The starting design is a 74-residue minibinder against ClpS, the ATP-dependent Clp protease adapter protein, from Alphaproteobacteria.

Target sequence: MRRINTIMQGKTNGGNGPESGTVVVTRTQPKTRKPSLYRVLLLNDDYTPMEFVVHVLQRFFQKNLDDATRIMLHVHNHGVGECGVFTYEVAETKVSQVMDFARQNQHPLQCVMEKK

Starting design: QPYLGSKDSGTLRERTPKGIILARLNFKKGKLKRIDIIIKDKSLLEEAREAKRRRKRVVESEDIKNVKIEIHVQ

Computed backbone of the complex, before any changes:
Amino acid sequence: MRRINTIMQGKTNGGNGPESGTVVVTRTQPKTRKPSLYRVLLLNDDYTPMEFVVHVLQRFFQKNLDDATRIMLHVHNHGVGECGVFTYEVAETKVSQVMDFARQNQHPLQCVMEKK
Amino acid sequence: QPYLGSKDSGTLRERTPKGIILARLNFKKGKLKRIDIIIKDKSLLEEAREAKRRRKRVVESEDIKNVKIEIHVQ
């Protein structure tokens, strides 16, 4: 196996080489950026049924009954509760699904997202 | 019907292969004080005992103190 030497080809070869000599083109690949993560949150209110909140957590966030109940109680006690952590596009979809489902059922439940 | 911000009580339904178990959550001044696990007859008693153990773990994981959990046959 051999590698052809860095080539000196003269002036403007589309590289960052010296002005009068051999052009060497070295390309630094940009580092892949890790995607930002977002929390999806439920907010407490006085009008959404507790059973509906448990159902939302089971249906849209894959929580079993115990975890959904725990999160529902957390929202009740603290005003806000985390449903899950997702990439931006997934979190946005989860928020839209929950908001649409709540409104279809005439509940004022609020679902929001925030950068982690 | 009990609501997310309710200060009184709420009922949750758990479907099992043998039937439905109800869990009534009872609040006083906004704090959970008691969970009543309600079954229609003694054929669900073992499922109710398991539900009681799970609810106890949920309450402990949320650091909710002084919650009584009792099983009732209708």

All structures and outcomes here come from prediction, not from laboratory measurement.

The binder's N-terminal loop lies along target residues 44–50, with its Leu4 tucked among the target's Asn44, Val53, Met72 and Val75. The binder's first strand passes the target's Glu51 and Leu65, while its helix faces Asp66, Thr69, Arg70 and His74. Each candidate is compared with the parent sequence, the best design so far.

## Position 64

The binder's Ile64, in a loop, rests against the target's Leu73. Does Ile64Ser help or hurt binding?

It is predicted to hurt. The candidate has no reliable pose, but a small, polar serine probably covers Leu73 poorly.

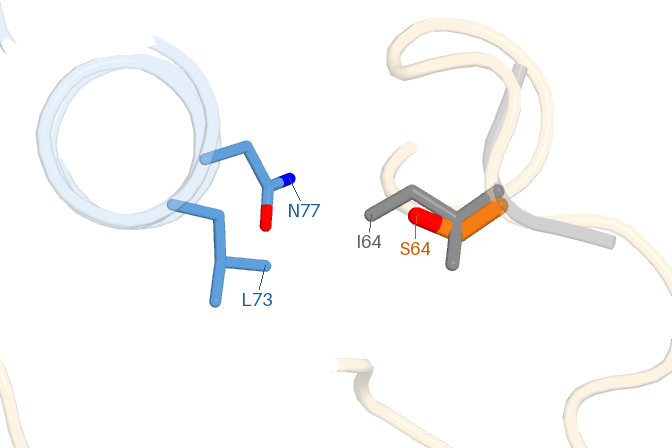
Ile64Ser near the target's Leu73 and Asn77, with the old side chain gray, the new one orange and target residues blue. In every panel, a dashed line is a polar contact in that particular model; the text goes by what most predictions agree on, which may be fewer bonds.

## Position 55

Arg55, in the binder's helix, hydrogen-bonds to the target's Thr69. Is Arg55Pro positive, negative or null for affinity?

Strongly negative, most likely. No convincing complex emerges. Proline lacks a backbone amide hydrogen and may disrupt the helix.

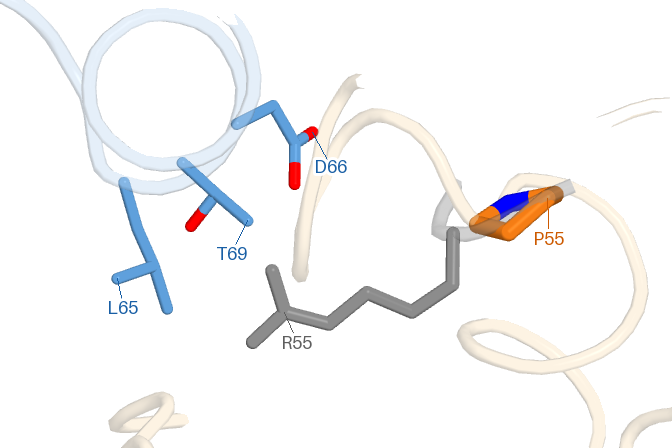
Arg55Pro, laid onto the earlier pose, with the target's Leu65, Asp66 and Thr69.

## Position 12

Leu12, on the binder's first strand, touches the target's Glu51 and Thr69. How does Leu12Lys compare with the parent sequence?

It probably underperforms by a wide margin, and its placement is uncertain. Despite the nearby glutamate, this spot seems to need nonpolar packing more than a positive charge.

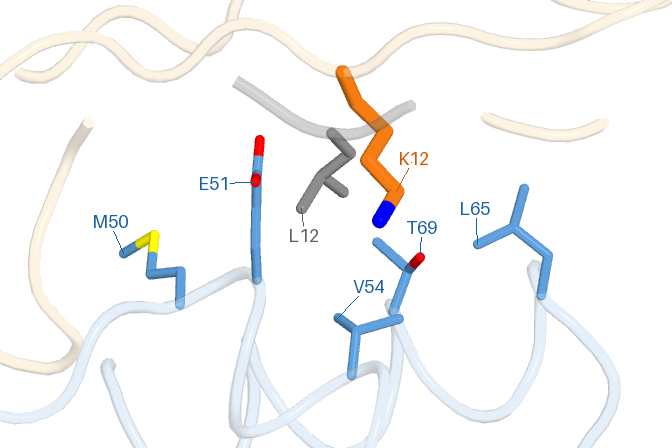
Leu12Lys among the target's Met50, Glu51, Val54, Leu65 and Thr69.

## Position 20

The binder's loop residue Ile20 has no steady contact with the target. Where does Ile20Asn stand in affinity?

It surpasses the parent sequence in the prediction and is carried forward. Asn20 makes no steady contact either, and the salt bridge from the binder's Arg13 to the target's Glu51 disappears, so the contacts do not explain the gain.

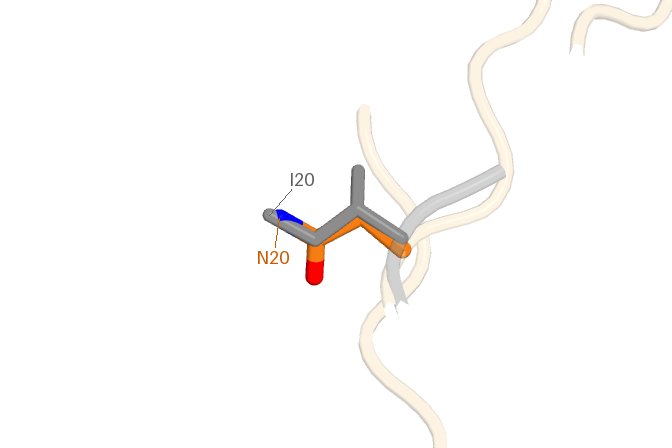
Ile20Asn, with no target residue close enough to draw.

## Position 12 again

The binder's Leu12 now touches the target's Glu51, Val54 and Thr69. Which way does Leu12Phe shift affinity?

Downward; affinity likely drops sharply. The ring meets the target's Met50 and Met72 instead, while the binder's Phe27 loses Leu73 and its Arg55 loses a salt bridge to Asp66. Nonpolar character alone seems insufficient, since the larger ring may unsettle its neighbors.

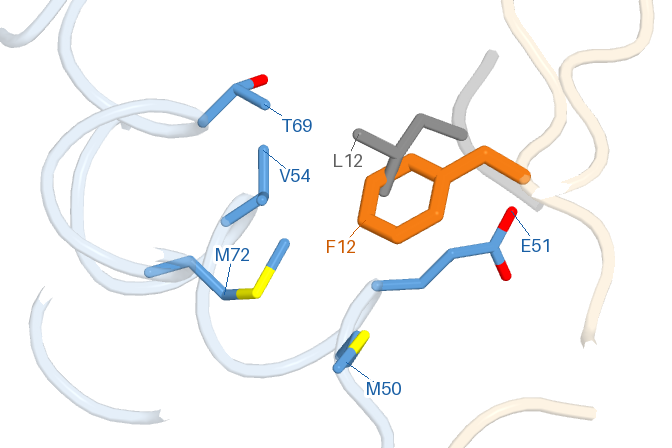
Leu12Phe among the target's Met50, Glu51, Val54, Thr69 and Met72.

## Position 14

Glu14, on the binder's first strand, lies against the target's Leu65. True or false: would Glu14Trp impair recognition?

True; predicted recognition suffers badly. Tryptophan keeps the Leu65 contact, and the binder's Gly5 and Val58 gain contacts, but its Leu12 leaves the target's Thr69 and its Phe27 leaves Leu73. The ring may fit poorly in these surroundings.

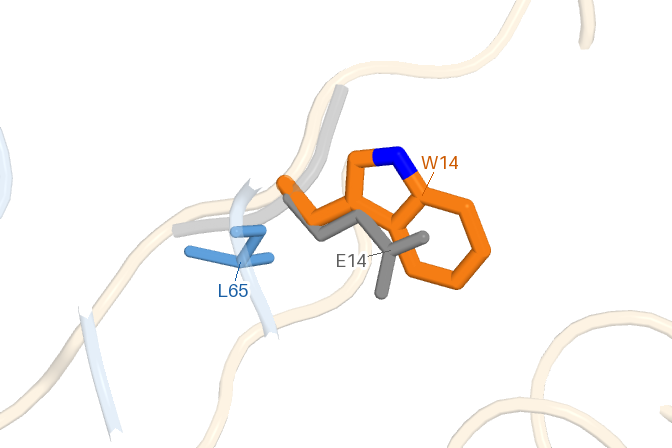
Glu14Trp beside the target's Leu65.

## Positions 30 and 55

The backbone of the binder's loop residue Gly30 hydrogen-bonds to the target's His76, while its Arg55 touches Leu65 and pairs with Asp66. Do Gly30Lys and Arg55Tyr together help or hurt?

Neither, by prediction, so the parent sequence stays. Lys30 keeps the backbone bond and leans on His76, whereas Tyr55 only grazes Thr69. The binder's Arg57 now pairs with Asp66, perhaps compensating, but the substitutions' effects cannot be separated.

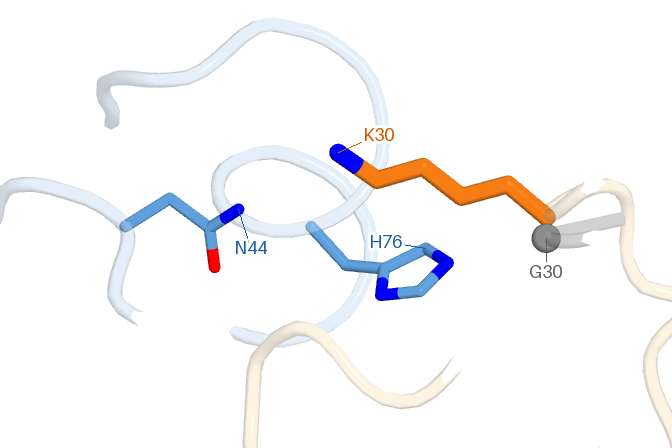
Gly30Lys with the target's Asn44 and His76.

## Position 54

Arg54, in the binder's helix, lies against the target's Asp66 and forms a salt bridge with it. How would you rate Arg54Met for affinity?

Very negative, most likely, with no trustworthy pose. Methionine is long but uncharged, which suggests that the charge pairing matters here.

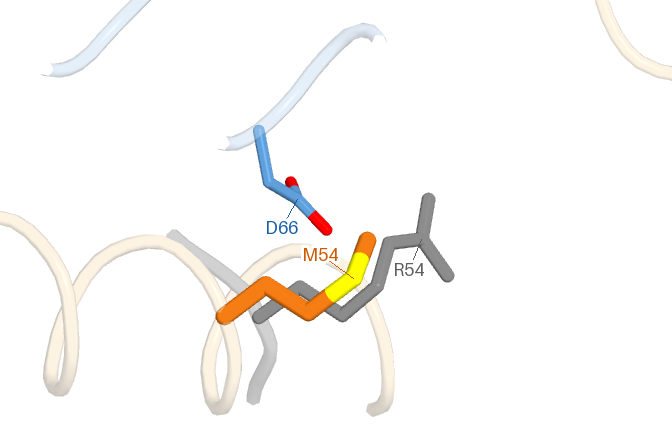
Arg54Met beside the target's Asp66.

## Positions 13 and 14

On the binder's first strand, Arg13 just brushes the target's Leu65 and Glu14 rests on it. How does a candidate with Arg13Thr and Glu14Trp compare?

It probably outperforms the parent sequence by far, and both substitutions are kept. Thr13 skims the target's Glu51, and Trp14 covers Leu65 and Thr69. The binder's Gly5 gains a hydrogen bond to Asn44, while its Leu12 loses Thr69 and its Phe27 loses His76.

Tryptophan alone fared badly in the same parent, so Thr13 makes the difference in this pairing, though it is never tested by itself. Threonine suits strands and may help seat the ring.

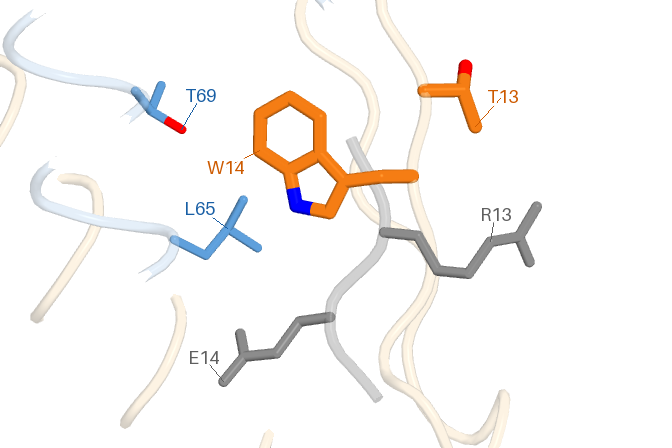
Arg13Thr and Glu14Trp with the target's Leu65 and Thr69, the old binder laid onto the new pose.

## Positions 11 and 55

The binder's strand residue Thr11 has no steady target contact, and its Arg55 pairs with the target's Asp66. Where do Thr11Val and Arg55Phe leave affinity?

Predicted affinity closely matches the parent sequence, which is retained. Neither new residue holds a contact. Arg55's salt bridge therefore looks dispensable, consistent with proline having harmed the helix itself.

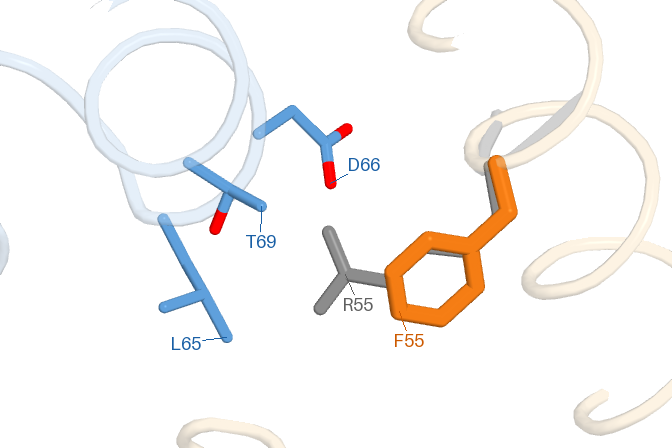
Arg55Phe near the target's Leu65, Asp66 and Thr69.

## Position 3

Tyr3, in the binder's N-terminal loop, lies along the target's Asp46, Tyr47, Thr48 and Pro49. In which direction does Tyr3Phe move affinity?

In neither; it is likely unchanged, and tyrosine stays. Phenylalanine touches the same residues, suggesting that the hydroxyl adds little. Elsewhere, the binder's Leu32 slips off the target's Leu73.

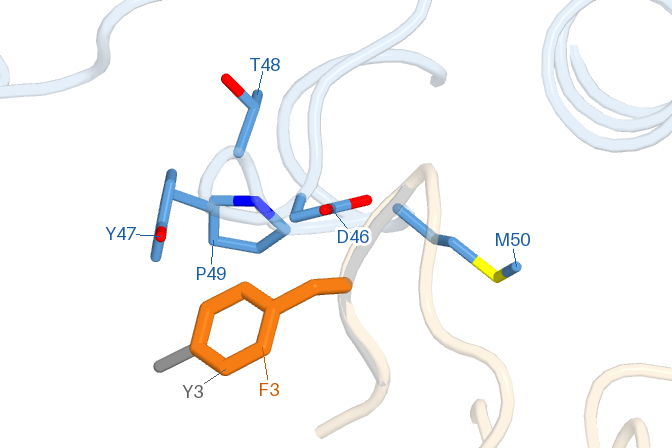
Tyr3Phe along target residues Asp46 to Met50.

## Position 32

Leu32, on the binder's third strand, contacts the target's Leu73. Is it true or false that Leu32Tyr would impair recognition?

True; severe impairment is expected, and the binder finds no dependable placement. Since the previous candidate loses this contact without evident cost, the trouble may be tyrosine's bulk or hydroxyl.

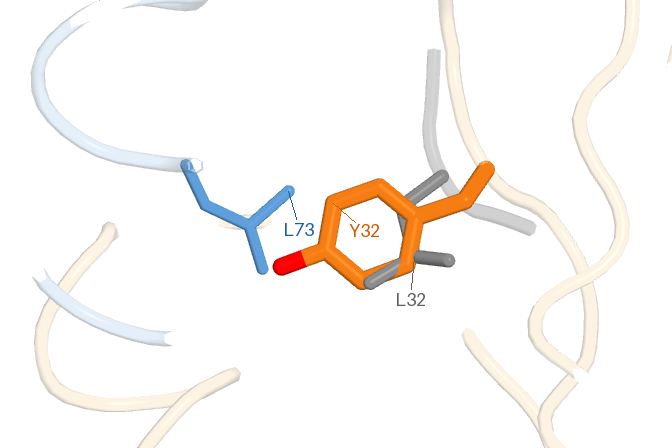
Leu32Tyr beside the target's Leu73.

## Position 4

The binder's Leu4 nestles among the target's Asn44, Val53, Met72 and Val75, its backbone hydrogen-bonded to Thr48 and His76. Does Leu4Phe help or hurt?

It hurts greatly in the prediction. Phenylalanine keeps these contacts and adds packing against Thr48 and Leu109, but the binder's Tyr3 loses the target's Asp46. The ring may crowd the pocket; touching more residues need not mean fitting better.

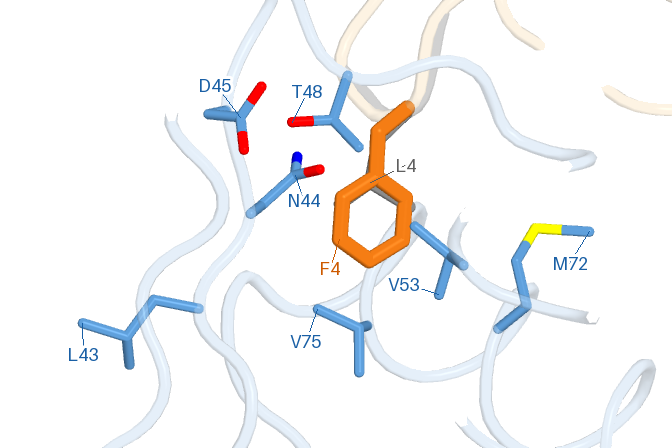
Leu4Phe among the target's Leu43, Asn44, Asp45, Thr48, Val53, Met72 and Val75.

## Position 62

Glu62, in the binder's helix, rests on the target's Arg70 and His74, forming a salt bridge with the former and a hydrogen bond with the latter. Is Glu62Gln positive, negative or null for affinity?

Most likely very negative. Glutamine preserves the packing and hydrogen bond but loses the salt bridge, pointing to a need for negative charge.

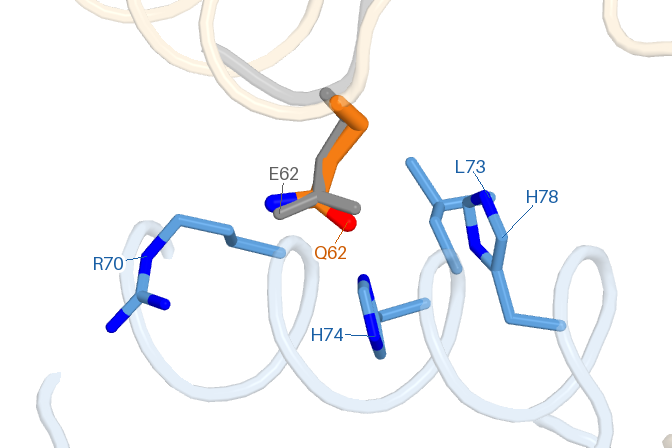
Glu62Gln near the target's Arg70, Leu73, His74 and His78.

## Position 62 again

The parent sequence still has Glu62 spanning the target's Arg70 and His74. How does Glu62Asp measure up?

It probably underperforms, though less severely than glutamine. Aspartate holds His74 but loses Arg70, and the binder's Trp14 loses Thr69. The charge is the same, but the side chain appears too short.

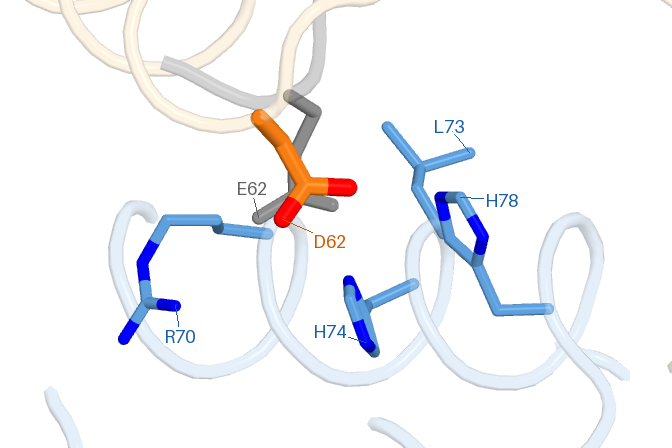
Glu62Asp near the target's Arg70, Leu73, His74 and His78.

## Position 14 again

The binder's Trp14 covers the target's Leu65 and Thr69. How does Trp14Phe compare in affinity?

It is predicted to beat the parent sequence and is adopted. Phenylalanine touches only Leu65. With Thr13 alongside, the smaller ring may sit more comfortably, though the contacts alone do not explain the gain.

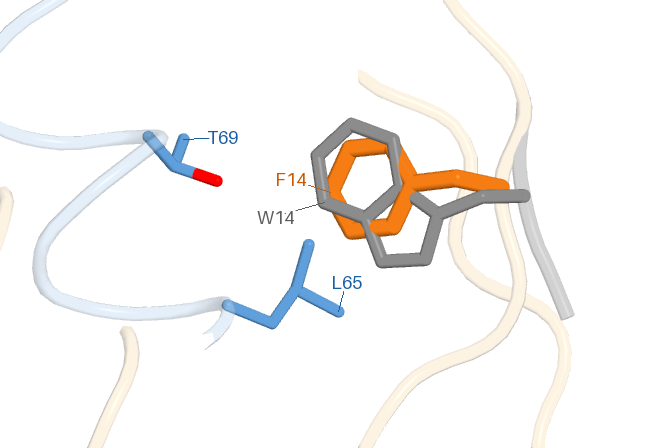
Trp14Phe beside the target's Leu65 and Thr69.

## What this target wants

The best design carries Arg13Thr, Glu14Phe and Ile20Asn. It is predicted to bind far better than the start, with a confidently modelled interface.

Final design: QPYLGSKDSGTLTFRTPKGNILARLNFKKGKLKRIDIIIKDKSLLEEAREAKRRRKRVVESEDIKNVKIEIHVQ

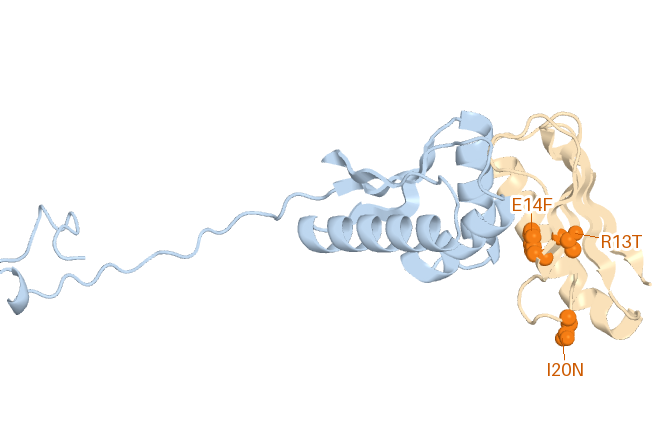
The final complex, target pale blue and binder pale orange, with side chains that differ from the start as orange spheres.

The predictions favor an N-terminal loop held by backbone hydrogen bonds, with binder Leu4 in the target's pocket and tyrosine or phenylalanine at position 3. They favor leucine at binder position 12, and Phe14, accompanied by Thr13, over the target's Leu65. The target's Leu73 is best left covered by the binder's Phe27, Leu32 and Ile64. On the binder's helix, they favor Arg54 opposite Asp66 and Glu62, with both its charge and its length, opposite Arg70 and His74. Position 55 seems more tolerant, and Asn20 is preferred without an evident contact.

In the binder, the predictions argue against aromatic rings at positions 4, 12 and 32, lysine at 12, serine at 64, proline at 55, Trp14 beside Arg13, and removing the charge at 54 or 62.